Biochemist: The surface this nanobody covers is mostly loops, with a short helical stretch near the N-terminus, on a promiscuous Hit-family phosphohydrolase (an adenosine phosphoramidase) from Exiguobacterium.

The target sequence is: MQKDNCIFCKIAKHEVPSHKVFENDEVLAFLDLSQVTKGHTLVIPKQHADHVYDLSVEDAQSVFAVVPEISRALQKETQAAGINILSNTGKVAGQSVSHFHIHLIPRHDKHDGFGAKWEVHNEDYTAEELAILANSISTHL

The starting nanobody is: QVQLQESGGGLVQAGGSLRLSCAASGSIDSFYSITWYRQAPGKQREWVATMWYNGYLAYASSVEGRFTLSRDNAKNTVYLQMNSLKPEDTAVYYCNLFTSDDGYWGQGTQVTVSS

Structural biologist: Numbering runs sequentially along each chain, not by an antibody scheme. Every structure and every effect on binding here is computed rather than measured. Each step is compared with the parent sequence, the best design up to that point.

Biochemist: What would you expect W52Y+F98R to do to binding?

Structural biologist: Probably weaken it greatly. In the parent sequence, Trp52 in CDR2 rests on the target's Val16 and Leu33, while Phe98 in CDR3 lies against its Asn5, Cys6, Ile7 and Lys10. The variant has no reliable pose. A smaller ring at 52 or a positive charge beside Lys10 could each be responsible.

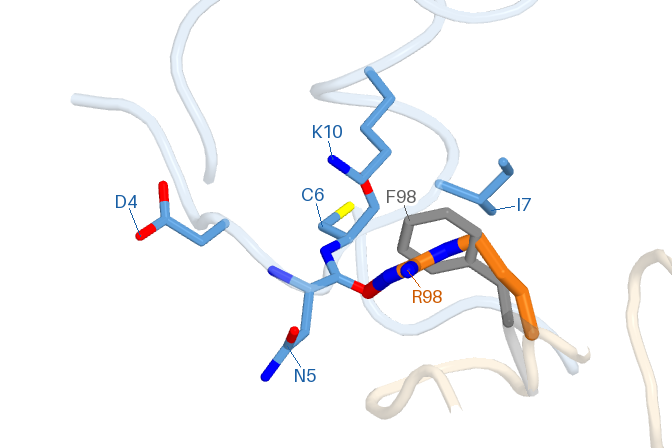
F98R near target Asn5, Cys6, Ile7 and Lys10, with the old side chain gray, the new one orange and target residues blue. These views use one predicted model apiece and draw its polar contacts as dashes; the text follows the consensus of the predictions, so the two can differ.

Biochemist: How would you characterise Y53Q+S100D?

Structural biologist: Strongly unfavourable, by prediction. Tyr53 in CDR2 touches target Leu33 and hydrogen-bonds to the backbone of target Ser34. Ser100 in CDR3 bonds to the target's Ser96 backbone and pairs main chain to main chain with its Ser98. The new complex is too uncertain to show which substitution disturbs this.

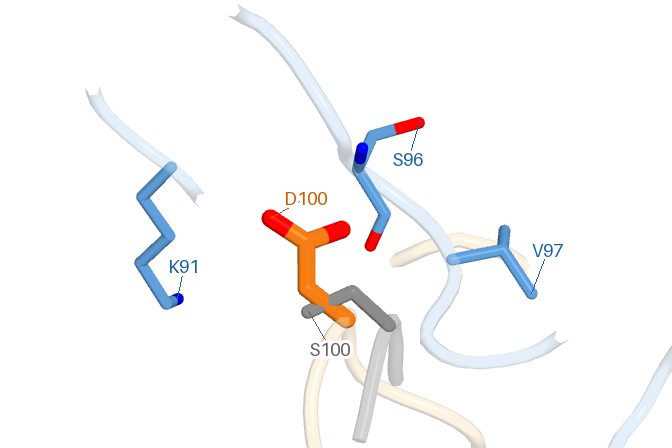
S100D beside target Lys91, Ser96 and Val97.

Biochemist: Is F98L likely to hurt the interaction?

Structural biologist: Yes, it likely hurts badly, and the nanobody can no longer be placed with confidence. Leucine is still hydrophobic, so I infer that the target's Asn5 to Lys10 stretch needs the broad, flat face of phenylalanine.

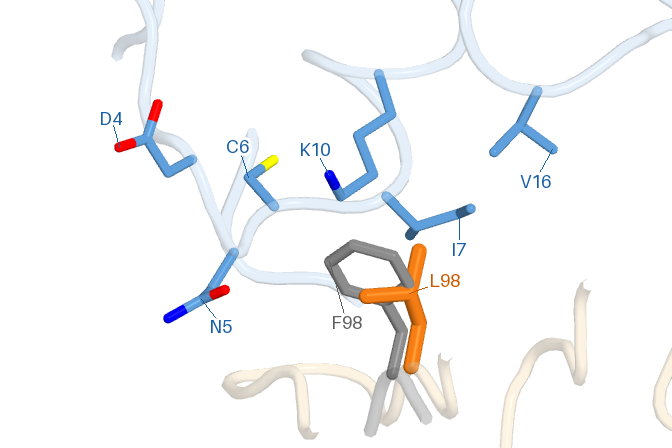
F98L against target Asn5, Cys6, Ile7 and Lys10.

Biochemist: How would you classify D101T+D102P?

Structural biologist: As sharply affinity-reducing in the model. In CDR3, Asp101 forms a salt bridge with target Lys91 and a hydrogen bond with target Ser98, while Asp102 bonds to target Asn5. No dependable pose emerges. Both carboxylates are gone and proline restricts the backbone, so several causes are possible.

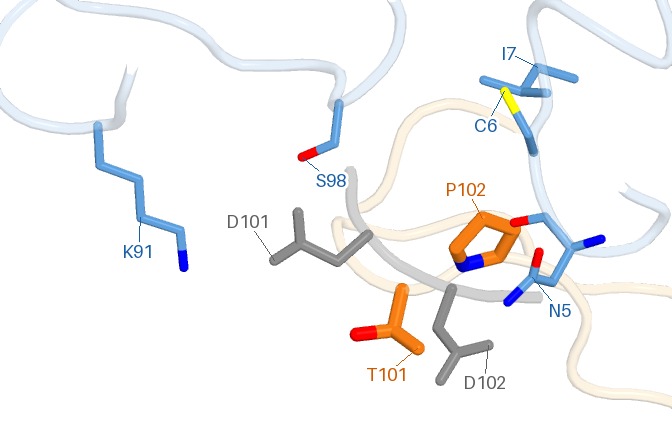
D101T+D102P laid onto the earlier design's pose, near target Asn5, Lys91 and Ser98.

Biochemist: What should Y53H do to binding?

Structural biologist: Probably weaken it, though less drastically. Histidine keeps a ring but is shorter than tyrosine, and may be unable both to cover target Leu33 and to reach the target's Ser34 backbone. That is an inference, since its placement is uncertain.

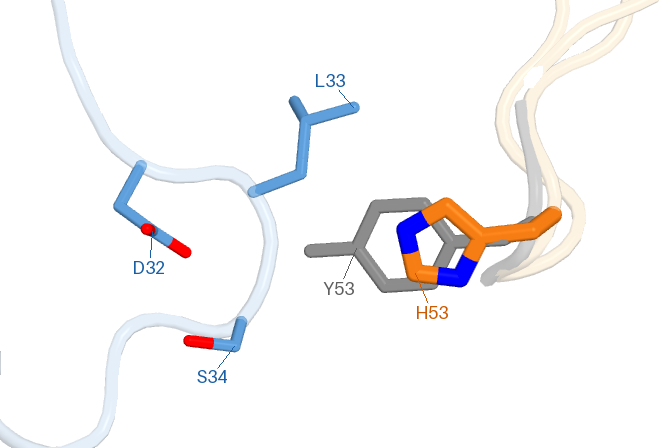
Y53H near target Asp32, Leu33 and Ser34.

Biochemist: How would you describe the effect of Y32V+F98I?

Structural biologist: Very unfavourable for predicted binding. Tyr32 in CDR1 sits on the target's hydrophobic Ile7, Phe8 and Val97, and Phe98 shares that Ile7. Both rings become smaller branched side chains, and no trustworthy pose remains. Given F98L, position 98 is a suspect, but this pair cannot settle it.

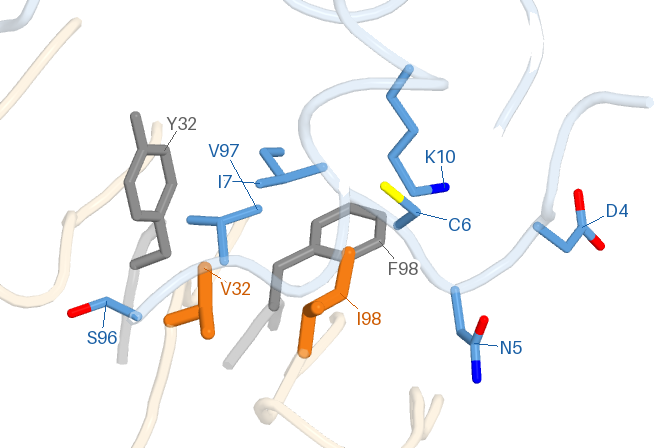
Y32V+F98I near target Asn5, Ile7, Lys10 and Val97.

Biochemist: Would G103R harm the interaction?

Structural biologist: Yes, severely, according to the prediction. Gly103 in CDR3 only grazes target Asn5, and the arginine variant finds no convincing position. The loop may need glycine's small size or backbone freedom, or the charge may sit poorly near target Lys10.

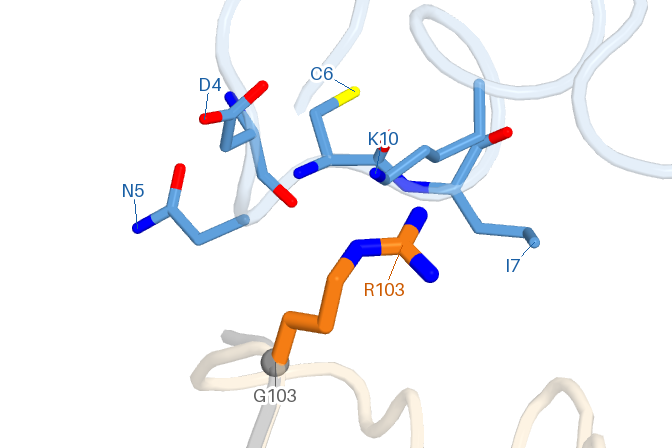
G103R laid onto the earlier design's pose, near target Asp4, Asn5 and Lys10.

Biochemist: Does Y53S+D102E enhance affinity, reduce it or leave it alone?

Structural biologist: It is predicted to reduce it greatly. Serine removes the ring that meets target Leu33, and glutamate lengthens the side chain that bonds to target Asn5. With the pose unresolved I cannot divide the blame, although every replacement of Tyr53 so far has fared poorly.

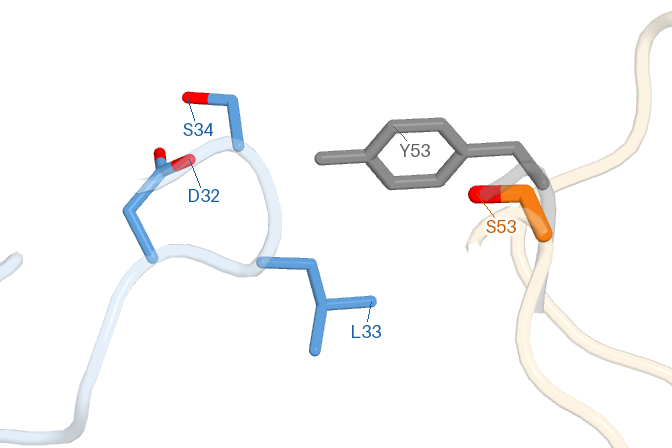
Y53S beside target Asp32, Leu33 and Ser34.

Biochemist: What do you expect from S33A?

Structural biologist: Probably stronger binding. Ser33 in CDR1 only brushes target Ile7, whereas alanine settles against it. Removing a hydroxyl plausibly suits that nonpolar neighbour. The binder's Tyr53 also gains a hydrogen bond to target Asp32. S33A joins the parent sequence.

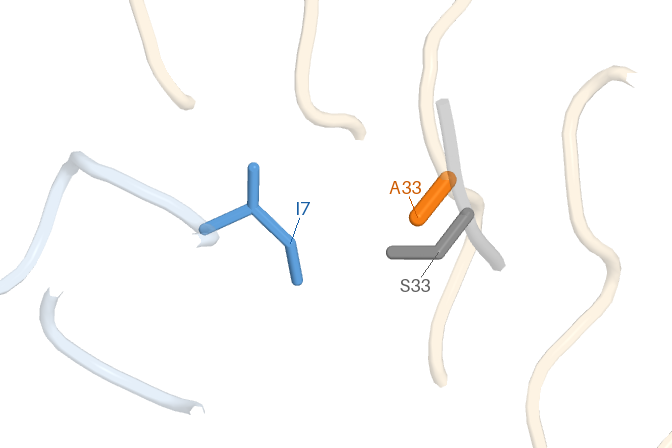
S33A next to target Ile7.

Biochemist: How would you characterise I34V?

Structural biologist: Neutral, with predicted binding about the same. Neither side chain at this CDR1 position makes a steady contact with the target. The binder's Tyr53 loses its bond to the target's Ser34 backbone, at no evident cost. The parent sequence keeps Ile34.

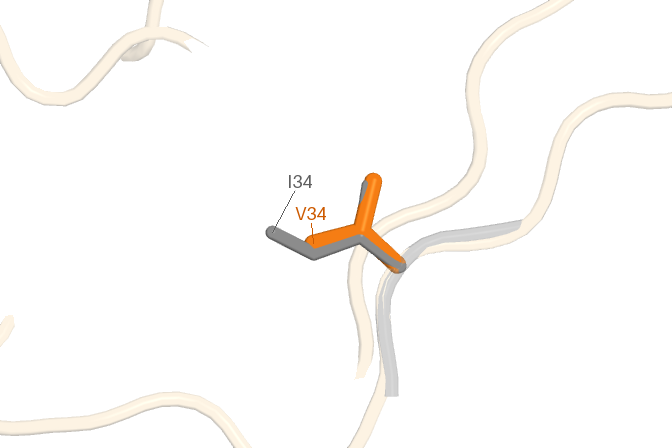
I34V, with no target residue close enough to be drawn.

Biochemist: Is N96E likely to damage the interaction?

Structural biologist: No, it is predicted to help. Asn96 in CDR3 has no lasting contact with the target, but glutamate forms a salt bridge with its Lys10. The extra length and negative charge appear to turn an unused position into a partner for that lysine. N96E is carried forward alongside S33A.

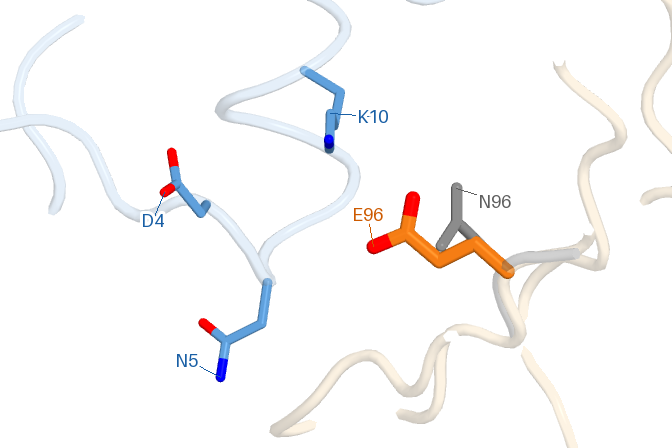
N96E near target Asp4, Asn5 and Lys10.

Biochemist: Where would you class Y32L+S100I?

Structural biologist: As strongly affinity-reducing, by prediction. Leu32 keeps target Ile7 and Val97 but loses Phe8. Ile100 retains the main-chain bond to target Ser98 and adds packing on the target's Ser96 and Val97. The binder's Trp52 shifts from target Val16 to Ile11, and its Tyr56 gains a bond to target His19. These contacts do not explain so large a drop.

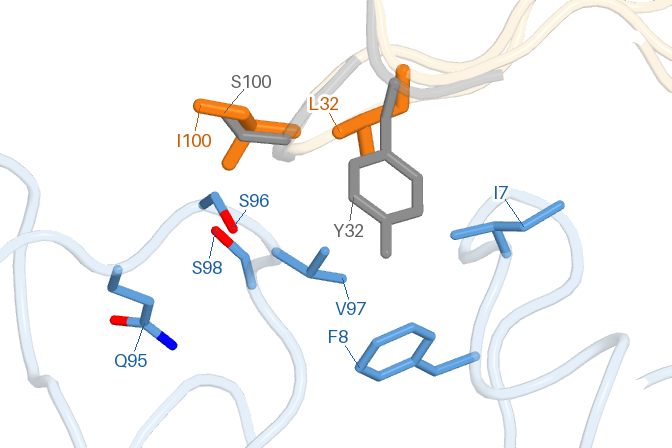
Y32L+S100I among target Ile7, Phe8, Ser96, Val97 and Ser98.

Biochemist: What would S100N+D102Y do to binding strength?

Structural biologist: Probably lower it a great deal. In the parent sequence, Ser100 pairs with the target's Ser98 backbone and Asp102 bonds to its Asn5. Both become bulkier, and the variant has no credible pose. Crowding of CDR3 is possible, but neither substitution is isolated.

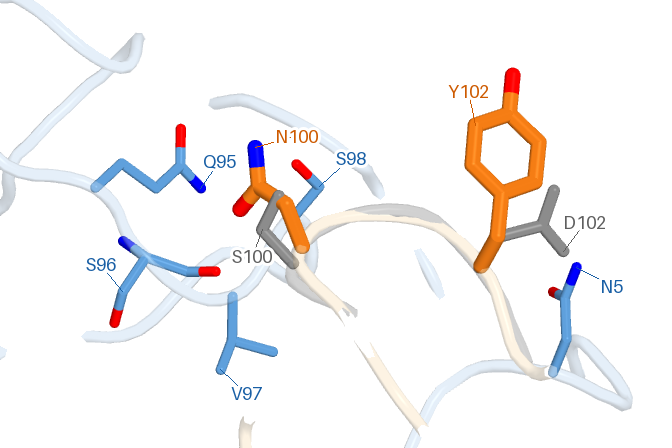
S100N+D102Y near target Asn5, Ser96, Val97 and Ser98.

Biochemist: How would you describe Y32V on its own?

Structural biologist: Neutral in the prediction, so it is not kept. Valine holds on to target Val97 but gives up Ile7 and Phe8. The binder's Trp52 trades target Val16 for Ile11, and its Ser100 regains a bond to the target's Ser96 backbone. The ring at 32 thus seems dispensable. That casts suspicion on F98I and S100I in the earlier pairs, though the first had a different parent sequence and the second used leucine.

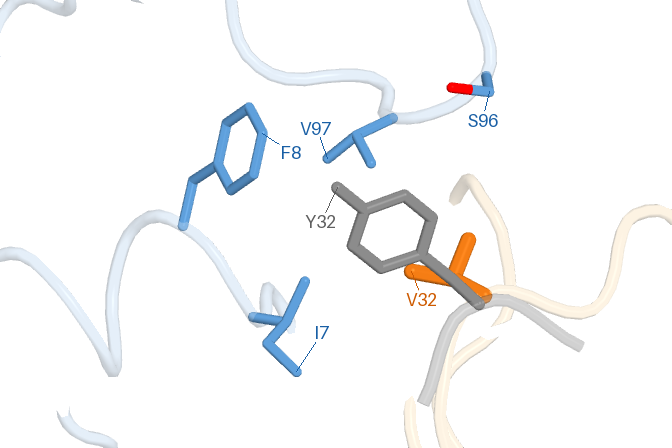
Y32V near target Ile7, Phe8 and Val97.

Biochemist: Is D102N likely to hurt?

Structural biologist: No, the interaction probably stays about the same. Asparagine preserves the hydrogen bond to target Asn5, although the binder's Asp101 loses its bond to target Ser98. Size and hydrogen bonding may matter more at 102 than charge. The parent sequence keeps aspartate.

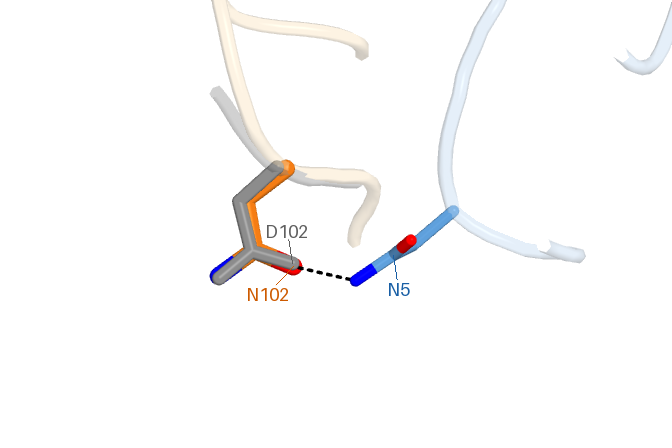
D102N beside target Asn5.

Biochemist: How would you classify Y32R+T35V?

Structural biologist: As affinity-enhancing in the model, and both are kept. Arg32 leaves target Ile7 and Phe8 and lies along the target's Ser96 and Val97, without a salt bridge. Also in CDR1, Thr35 scarcely meets target Val16, whereas valine, with a methyl in place of the hydroxyl, packs against it. The binder's Tyr56 gains a hydrogen bond to target His19. Neither substitution appears alone, so neither can take the credit.

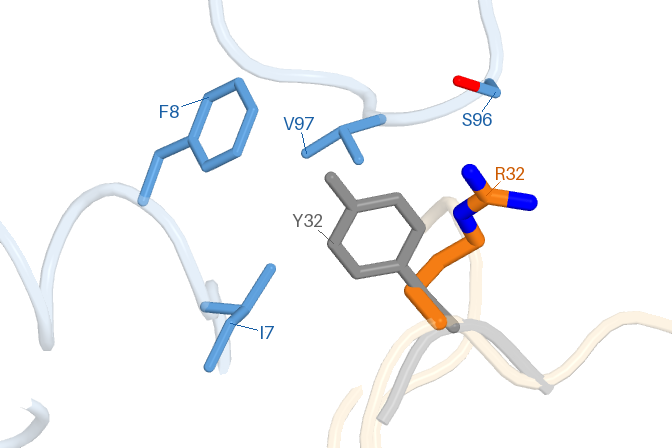
Y32R near target Ile7, Phe8, Ser96 and Val97.

Biochemist: Which design comes out best overall?

Structural biologist: The one carrying Y32R+S33A+T35V+N96E. It has a confidently modelled interface and is predicted to bind far better than the starting nanobody.

Its sequence is: QVQLQESGGGLVQAGGSLRLSCAASGSIDSFRAIVWYRQAPGKQREWVATMWYNGYLAYASSVEGRFTLSRDNAKNTVYLQMNSLKPEDTAVYYCELFTSDDGYWGQGTQVTVSS

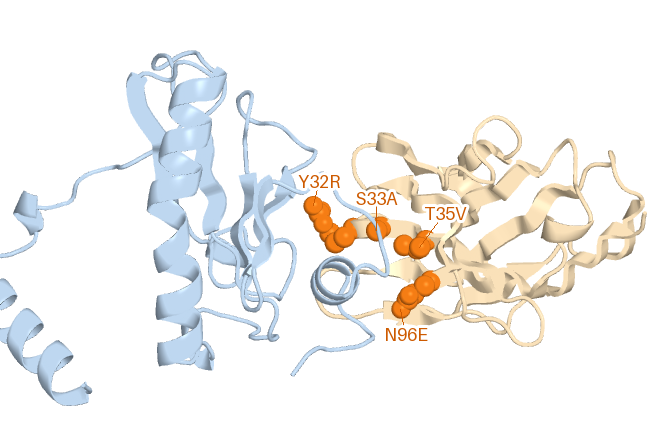
The final complex, with the target pale blue, the binder pale orange and side chains that differ from the start as orange spheres.

Biochemist: What does this target want from a binder?

Structural biologist: The predictions favour close nonpolar packing, bordered by well-placed polar groups. The clearest requirement is the binder's Phe98, spread over target Asn5, Cys6, Ile7 and Lys10. The binder's Trp52 covers target Ile7, Val16 and Leu33, and its framework Trp47 rests on target Pro17. Small nonpolar side chains fill in, with Ala33 on target Ile7 and, less certainly, Val35 on target Val16. Position 32 tolerates tyrosine, valine or arginine, each touching target Val97.

For polar contacts, the predictions favour glutamate at binder position 96 opposite target Lys10, serine at 100 against the target's Ser96 to Ser98 backbone, and aspartate or asparagine at 102 for target Asn5. The binder's Asp101 bonds to target Ser98, its Gly103 to the target's Asn5 backbone, its Asn54 to the target's Leu33 backbone and its Tyr56 to target His19. Tyrosine remains the preferred residue at 53, although it is not among the final model's main contacts.

The predictions argue against replacing Phe98 or Tyr53, and against arginine at 103. Larger residues at 100 also look risky, though they appear only in pairs. Further positive charge near target Lys10 deserves caution too, since the binder's framework Arg45 already sits close to it.